Q: The target is the phosphocarrier protein HPr from Clostridia, possibly a single domain of it: MVSEKVIVLNPTGLHARPAAQLIKTAAQFKSHIIISKDNQQGSAKSLIALLGLGIRQGTEITVMAEGPDEEDALSSLIELIRSGFGELKSY

The starting design is a nanobody (VHH): QVQLVESGGGLVQAGGSLRLSCAASGFTTIIHVMAWYRQAPGKEREWVAAITVETDTAKYADSVKGRFTISRDNAKNTVYLQMNSLKPEDTAVYYCYVESRKTYWGQGTQVTVSA

Folding the sequences together gives this model.
Amino acid sequence: MVSEKVIVLNPTGLHARPAAQLIKTAAQFKSHIIISKDNQQGSAKSLIALLGLGIRQGTEITVMAEGPDEEDALSSLIELIRSGFGELKSY
Amino acid sequence: QVQLVESGGGLVQAGGSLRLSCAASGFTTIIHVMAWYRQAPGKEREWVAAITVETDTAKYADSVKGRFTISRDNAKNTVYLQMNSLKPEDTAVYYCYVESRKTYWGQGTQVTVSA
Repeated sequence: MVSEKVIVLNPTGLHARPAAQLIKTAAQFKSHIIISKDNQQGSAKSLIALLGLGIRQGTEITVMAEGPDEEDALSSLIELIRSGFGELKSY
Repeated sequence: QVQLVESGGGLVQAGGSLRLSCAASGFTTIIHVMAWYRQAPGKEREWVAAITVETDTAKYADSVKGRFTISRDNAKNTVYLQMNSLKPEDTAVYYCYVESRKTYWGQGTQVTVSA
């Protein structure tokens, strides 16, 4: 299992479109992938789980991956989140 | 070893200004984001502002937009928070935050805004 913390900086947080992008990326990997906020967590492959976490701009989250491709999965998801889902040019 | 050293906090009247600094040292990996959070007594820690190191893209919480400016000095690995038009509601301990390979928090600096 690998994990890393990252701040969500895009204006809409993990709302519908960013959540869908995250799921699309997560689905490329065989690993079990969990997004954690405080004491709440949900699968990175479930839209309802991700929306239920209430992740807004400025939220620090933990991404956890466990499986045969866990390091690649973690790196890909961290890069996507850090890039801001194409929203960081908006003020 | 990694160190975050905050300074610039203090007591100020409402409408006044303060400039917070956070000097980051000891990093052996790329710094991706530098940010400020704050925590008032009895409240959850809340995000205030962040700046991306690669693109110098600044983002702000709605409660501080137009009043606070985050910036950094590339040469000194230092992030600043210029706080203008301060309100009593801005009273909190302000924490420096750095995202690199891991995330790091400063020990905090007190900002008190009197009516």

How does it sit on the target?

A: All structures and outcomes here are predictions, with no measured affinities behind them. Numbering runs sequentially along each chain, not by an antibody scheme.

The nanobody covers strands of the target and their neighbouring loops. In CDR3, Y97 lies against target I7 and E60, hydrogen-bonding to the latter. E99 touches target V6, hydrogen-bonds to the backbone of I7 and forms a salt bridge with the helix residue R82. T103 meets target K5 and hydrogen-bonds to E60.

In CDR1, H32 rests on target R82, and V33 on I7 and L9. In CDR2, A50 meets target L9, and K59 meets L88. From the framework, Y37 touches target I7 and hydrogen-bonds to the backbone of G58, while W47 covers Q57 and G58.

Q: Binder T57, in CDR2, only grazes target Y91. What does T57A do?

A: It ranks worse, so the starting design remains the template, the best so far. Alanine makes only faint contact with target L88 and S90, and is probably too small to offer this loop a useful surface.

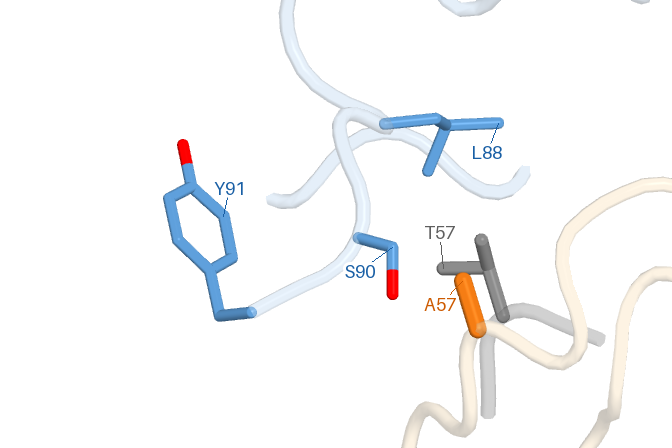
T57A near target L88, S90 and Y91, with the old side chain gray, the new one orange and target residues blue. The close-ups each come from a single predicted structure, whose polar contacts are dashed; the text follows the consensus of the predictions, so the two can differ.

Q: Y97T changes the CDR3 tyrosine that lies against target I7 and hydrogen-bonds to E60. How does it fare?

A: It is far inferior by the score and is dropped. No reliable pose emerges, so its contacts are unknown. A short, polar threonine may leave the hydrophobic I7 poorly covered.

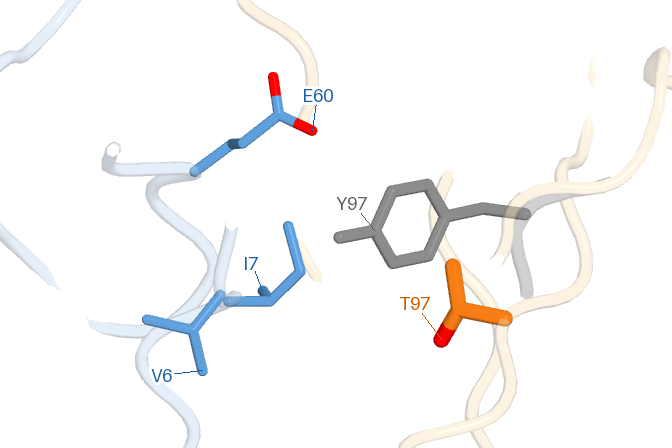
Y97T beside target V6, I7 and E60.

Q: Binder K59, in CDR2, leans on target L88. What about reversing its charge with K59E?

A: The variant underperforms in silico, and lysine stays. The binding position is uncertain, but glutamate has a shorter hydrocarbon stretch to lay against leucine, and its charge may be unwelcome near target E87.

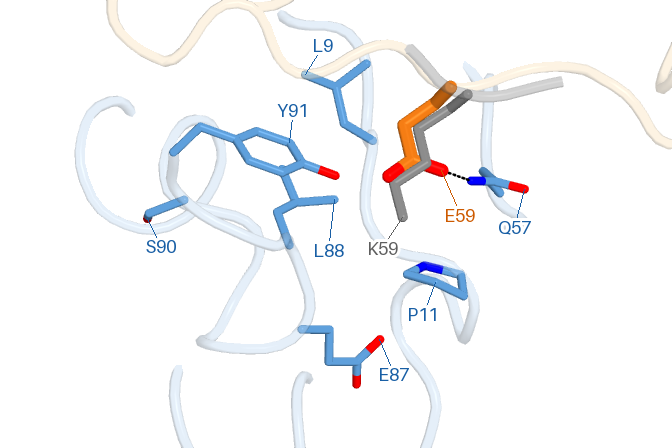
K59E with target L9, P11, Q57, E87, L88, S90 and Y91.

Q: Binder T52, also in CDR2, just brushes target L9. Does T52I change anything?

A: It ranks about level with the template, which is retained. Isoleucine sits against target L9, and binder W47 now reaches that leucine too. The added hydrophobic contact brings no clear benefit, for reasons the contacts don't reveal.

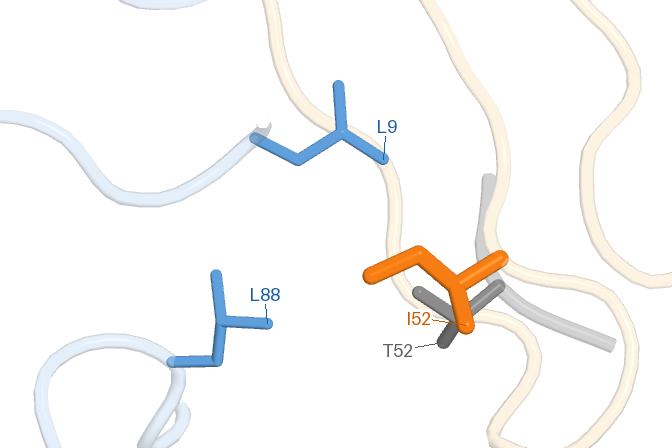
T52I next to target L9 and L88.

Q: T103D replaces the CDR3 threonine that touches target K5 and hydrogen-bonds to E60. What happens?

A: It ranks far worse, with no dependable pose, and is discarded. Aspartate might seem a match for K5, but it likely trades a hydroxyl donor for a negative charge facing E60.

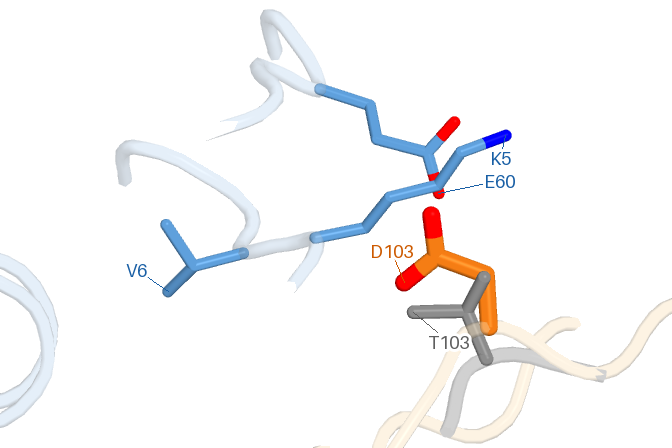
T103D, overlaid on the template's pose, with target K5, V6 and E60.

Q: Back at binder T57, with its glancing touch on target Y91, how does T57I do?

A: It outperforms the template in silico and takes its place. Isoleucine settles against target L88. It keeps threonine's branched shape while adding nonpolar surface, which plausibly lets it cover a leucine that alanine hardly reaches.

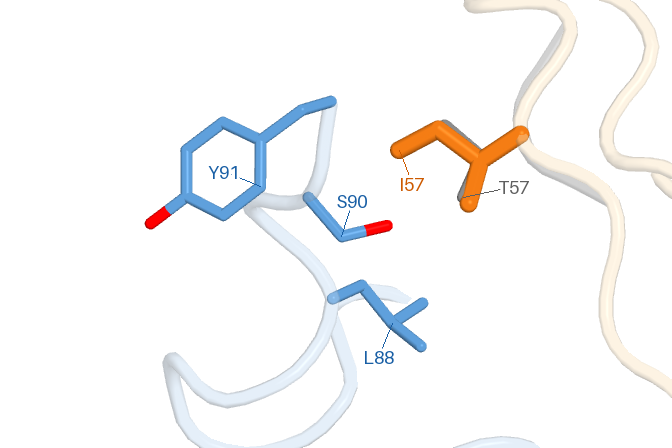
T57I near target L88, S90 and Y91.

Q: Y97L alters the tyrosine that meets target I7 and E60, removing the hydroxyl available to bond with E60. What is the result?

A: It is superior by the score, so the template now carries T57I/Y97L. Leucine keeps the contact with target I7 and gives up E60. Binder V33 and Y37 lose touch with I7, while binder R101 comes against target E4, forms a salt bridge with it and makes a backbone-to-backbone hydrogen bond with K5.

Leucine may let CDR3 settle closer to the target strand. Taken with the threonine result, this suggests that the position needs hydrophobic reach more than a hydroxyl.

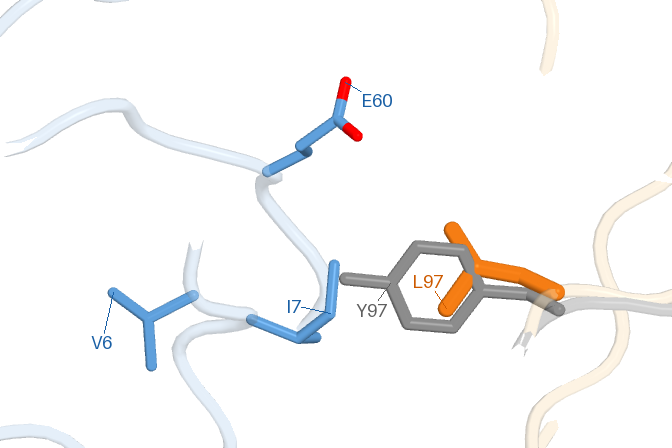
Y97L beside target V6, I7 and E60.

Q: Binder I57 now rests on target L88. What does I57Y give?

A: A design that ranks far worse and cannot be placed with confidence. Isoleucine stays. A long, rigid ring may not fit beside this target loop.

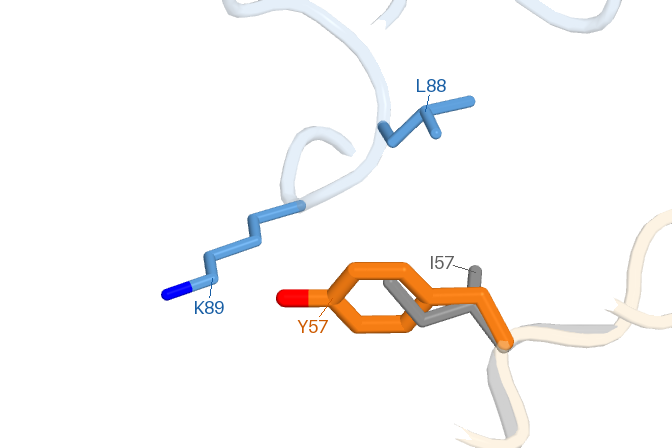
I57Y, overlaid on the template's pose, with target L88 and K89.

Q: In CDR3, E99 touches target V6, bonds to the I7 backbone and pairs with R82. How does E99W compare?

A: It underperforms by a wide margin in silico, and is rejected. There is no trustworthy pose, but tryptophan cannot supply the carboxylate that serves both the backbone and the arginine, and its bulk may crowd them.

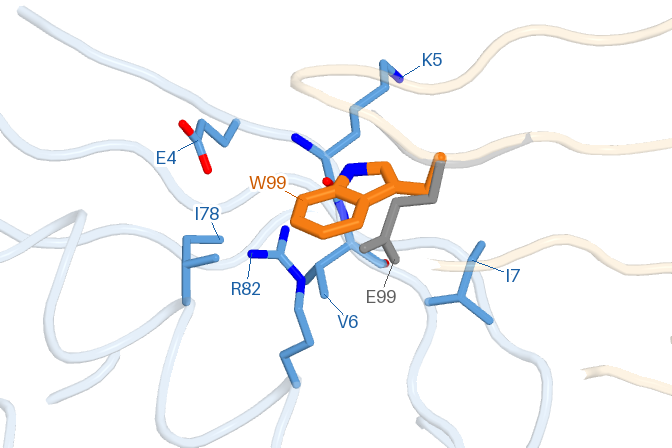
E99W, overlaid on the template's pose, with target E4, K5, V6, I7, I78 and R82.

Q: And K59W, at the binder lysine lying along target L88?

A: It is inferior by the score, leaving the template unchanged. Tryptophan leaves L88 for target L9, N10, P11, G84 and K89, and binder V33 gains contact with R82. However, binder A50 loses target L9, and binder R101 loses its salt bridge with E4. The ring seems to shift the fit, making its broader contact a poor trade.

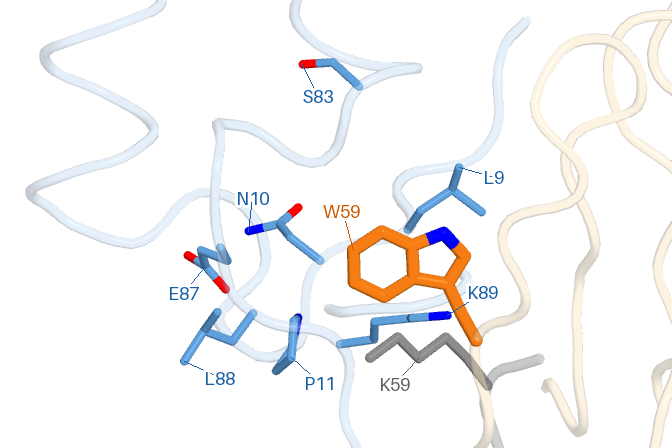
K59W among target L9, N10, P11, S83, E87, L88 and K89.

Q: I57F puts a ring without a hydroxyl in place of the isoleucine on target L88. Where does it rank?

A: Far worse, with no convincing pose, so it is set aside. Since phenylalanine and tyrosine fare alike, the likely trouble is the ring's size or shape rather than tyrosine's hydroxyl.

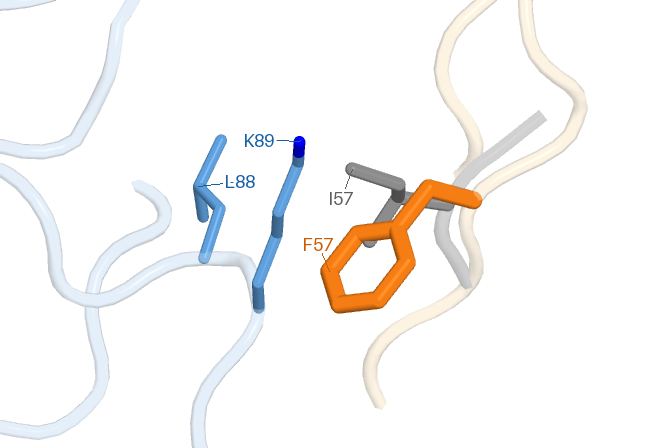
I57F, overlaid on the template's pose, with target L88 and K89.

Q: Binder H32, in CDR1, lies against target R82. What comes of H32N?

A: By the score it is far inferior, and histidine is kept. The pose is unresolved. Asparagine can still form hydrogen bonds, but lacks the ring that probably gives the arginine a flat surface to rest on.

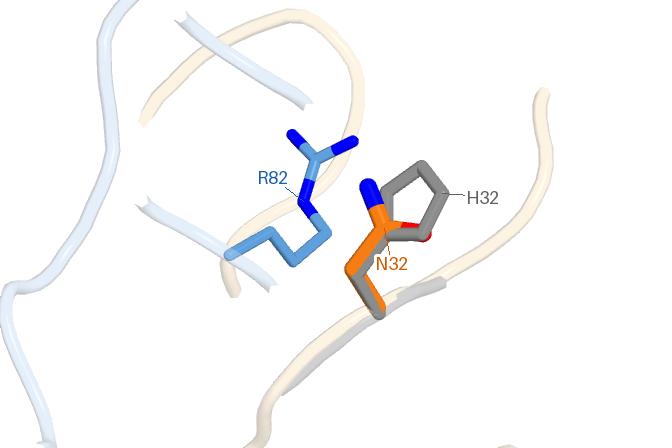
H32N, overlaid on the template's pose, with target R82.

Q: What if the binder lysine on target L88 becomes leucine, K59L?

A: It roughly ties in silico and is not carried forward. Leucine touches target L9 as well as L88, and binder I57 reaches S90. Meanwhile binder A50 loses L9, and binder R101 loses its close fit against E4 and its backbone bond with K5. Gains and losses may cancel. Lysine's positive charge appears dispensable, with a slim hydrocarbon chain serving about as well.

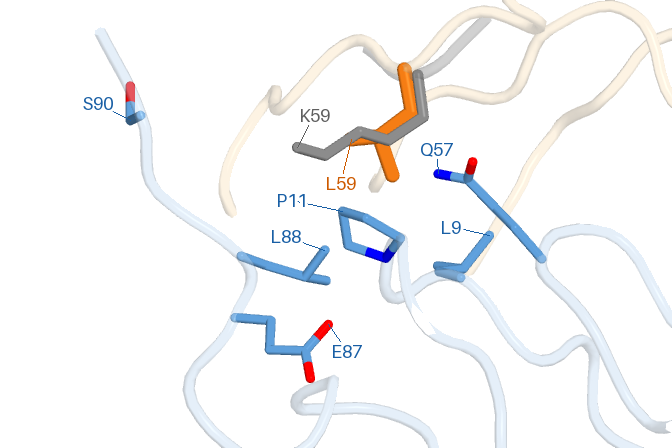
K59L with target L9, P11, Q57, E87, L88 and S90.

Q: Binder K102, in CDR3, has only a marginal contact with target K5. How does K102N fare?

A: It ranks better and joins T57I/Y97L in the template. Asparagine also just skims K5, so the contacts don't explain the gain. Removing a positive charge near the target's lysine may ease repulsion.

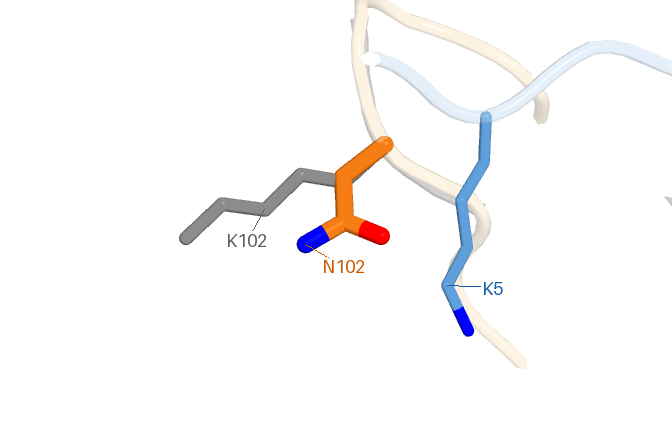
K102N near target K5.

Q: Binder S100, in CDR3, has no lasting contact with the target. What does S100P do?

A: It underperforms heavily in silico, so serine remains. Proline only brushes target R82. Binder R101 loses its backbone bond with K5, T103 no longer sits snugly against E60, and A50 loses L9. Proline restricts the backbone and removes an amide hydrogen, which probably distorts the loop that presents its neighbours to the target.

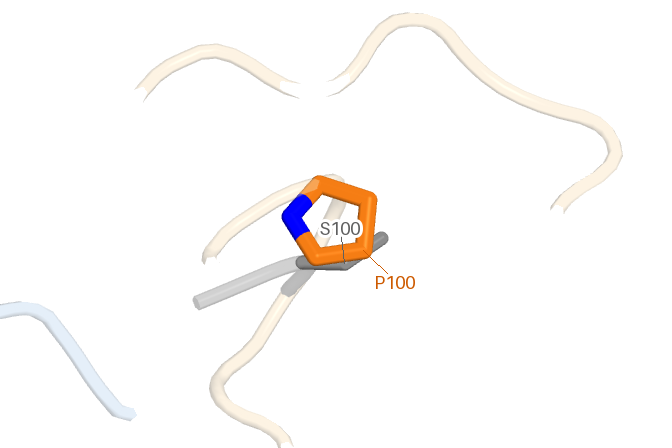
S100P, with no target residue close enough to be drawn.

Q: Binder A50, in CDR2, sits against target L9. What about A50V?

A: It ranks far worse, yields no credible pose and is not adopted. The space against L9 may accommodate a methyl group but not a branched side chain.

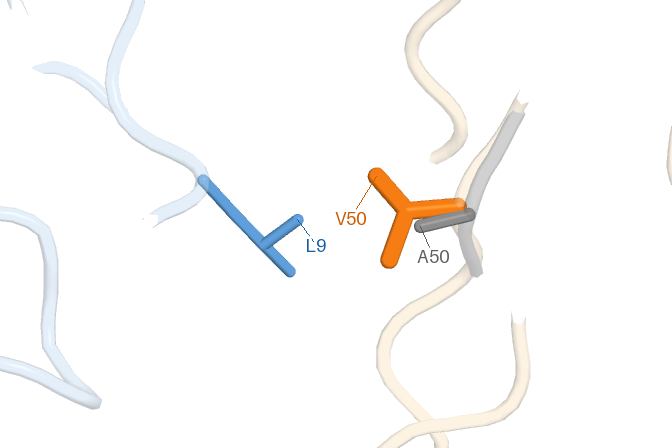
A50V, overlaid on the template's pose, with target L9.

Q: Which design is best overall?

A: The one carrying T57I/Y97L/K102N: QVQLVESGGGLVQAGGSLRLSCAASGFTTIIHVMAWYRQAPGKEREWVAAITVETDIAKYADSVKGRFTISRDNAKNTVYLQMNSLKPEDTAVYYCLVESRNTYWGQGTQVTVSA

It ranks far better than the start, and its interface is predicted with confidence. In this model binder H32 also hydrogen-bonds to target R82, and R101 keeps its links to E4 and K5. Binder I57 is no longer among the steady contacts, so its fit against L88 is only a tentative explanation for its benefit.

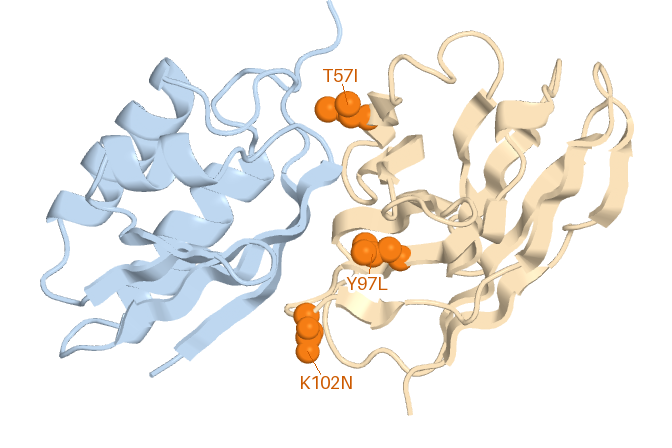
The whole final complex, with the target pale blue, the binder pale orange and side chains that differ from the start as orange spheres.

Q: What does this target want from a binder?

A: The predictions favor polar partners along the target strand and helix: binder E99 for the I7 backbone and R82, the H32 ring against R82, the T103 hydroxyl for E60, and R101 for E4 and the K5 backbone. Framework Y37 and W47 hold the target's Q57 and G58 region, though, like R101, they are never varied.

Near target I7, L9 and L88, the predictions favor carefully sized nonpolar groups: leucine at binder position 97, alanine at 50, isoleucine at 57, and lysine or leucine at 59. Neutral asparagine is preferred to lysine at 102.

They argue against acids at 59 and 103, large rings at 57, 59 and 99, asparagine at 32, valine at 50, alanine at 57, threonine at 97 and proline at 100. Extra contact appears worth little if it disturbs the way CDR3 lies along the target strand.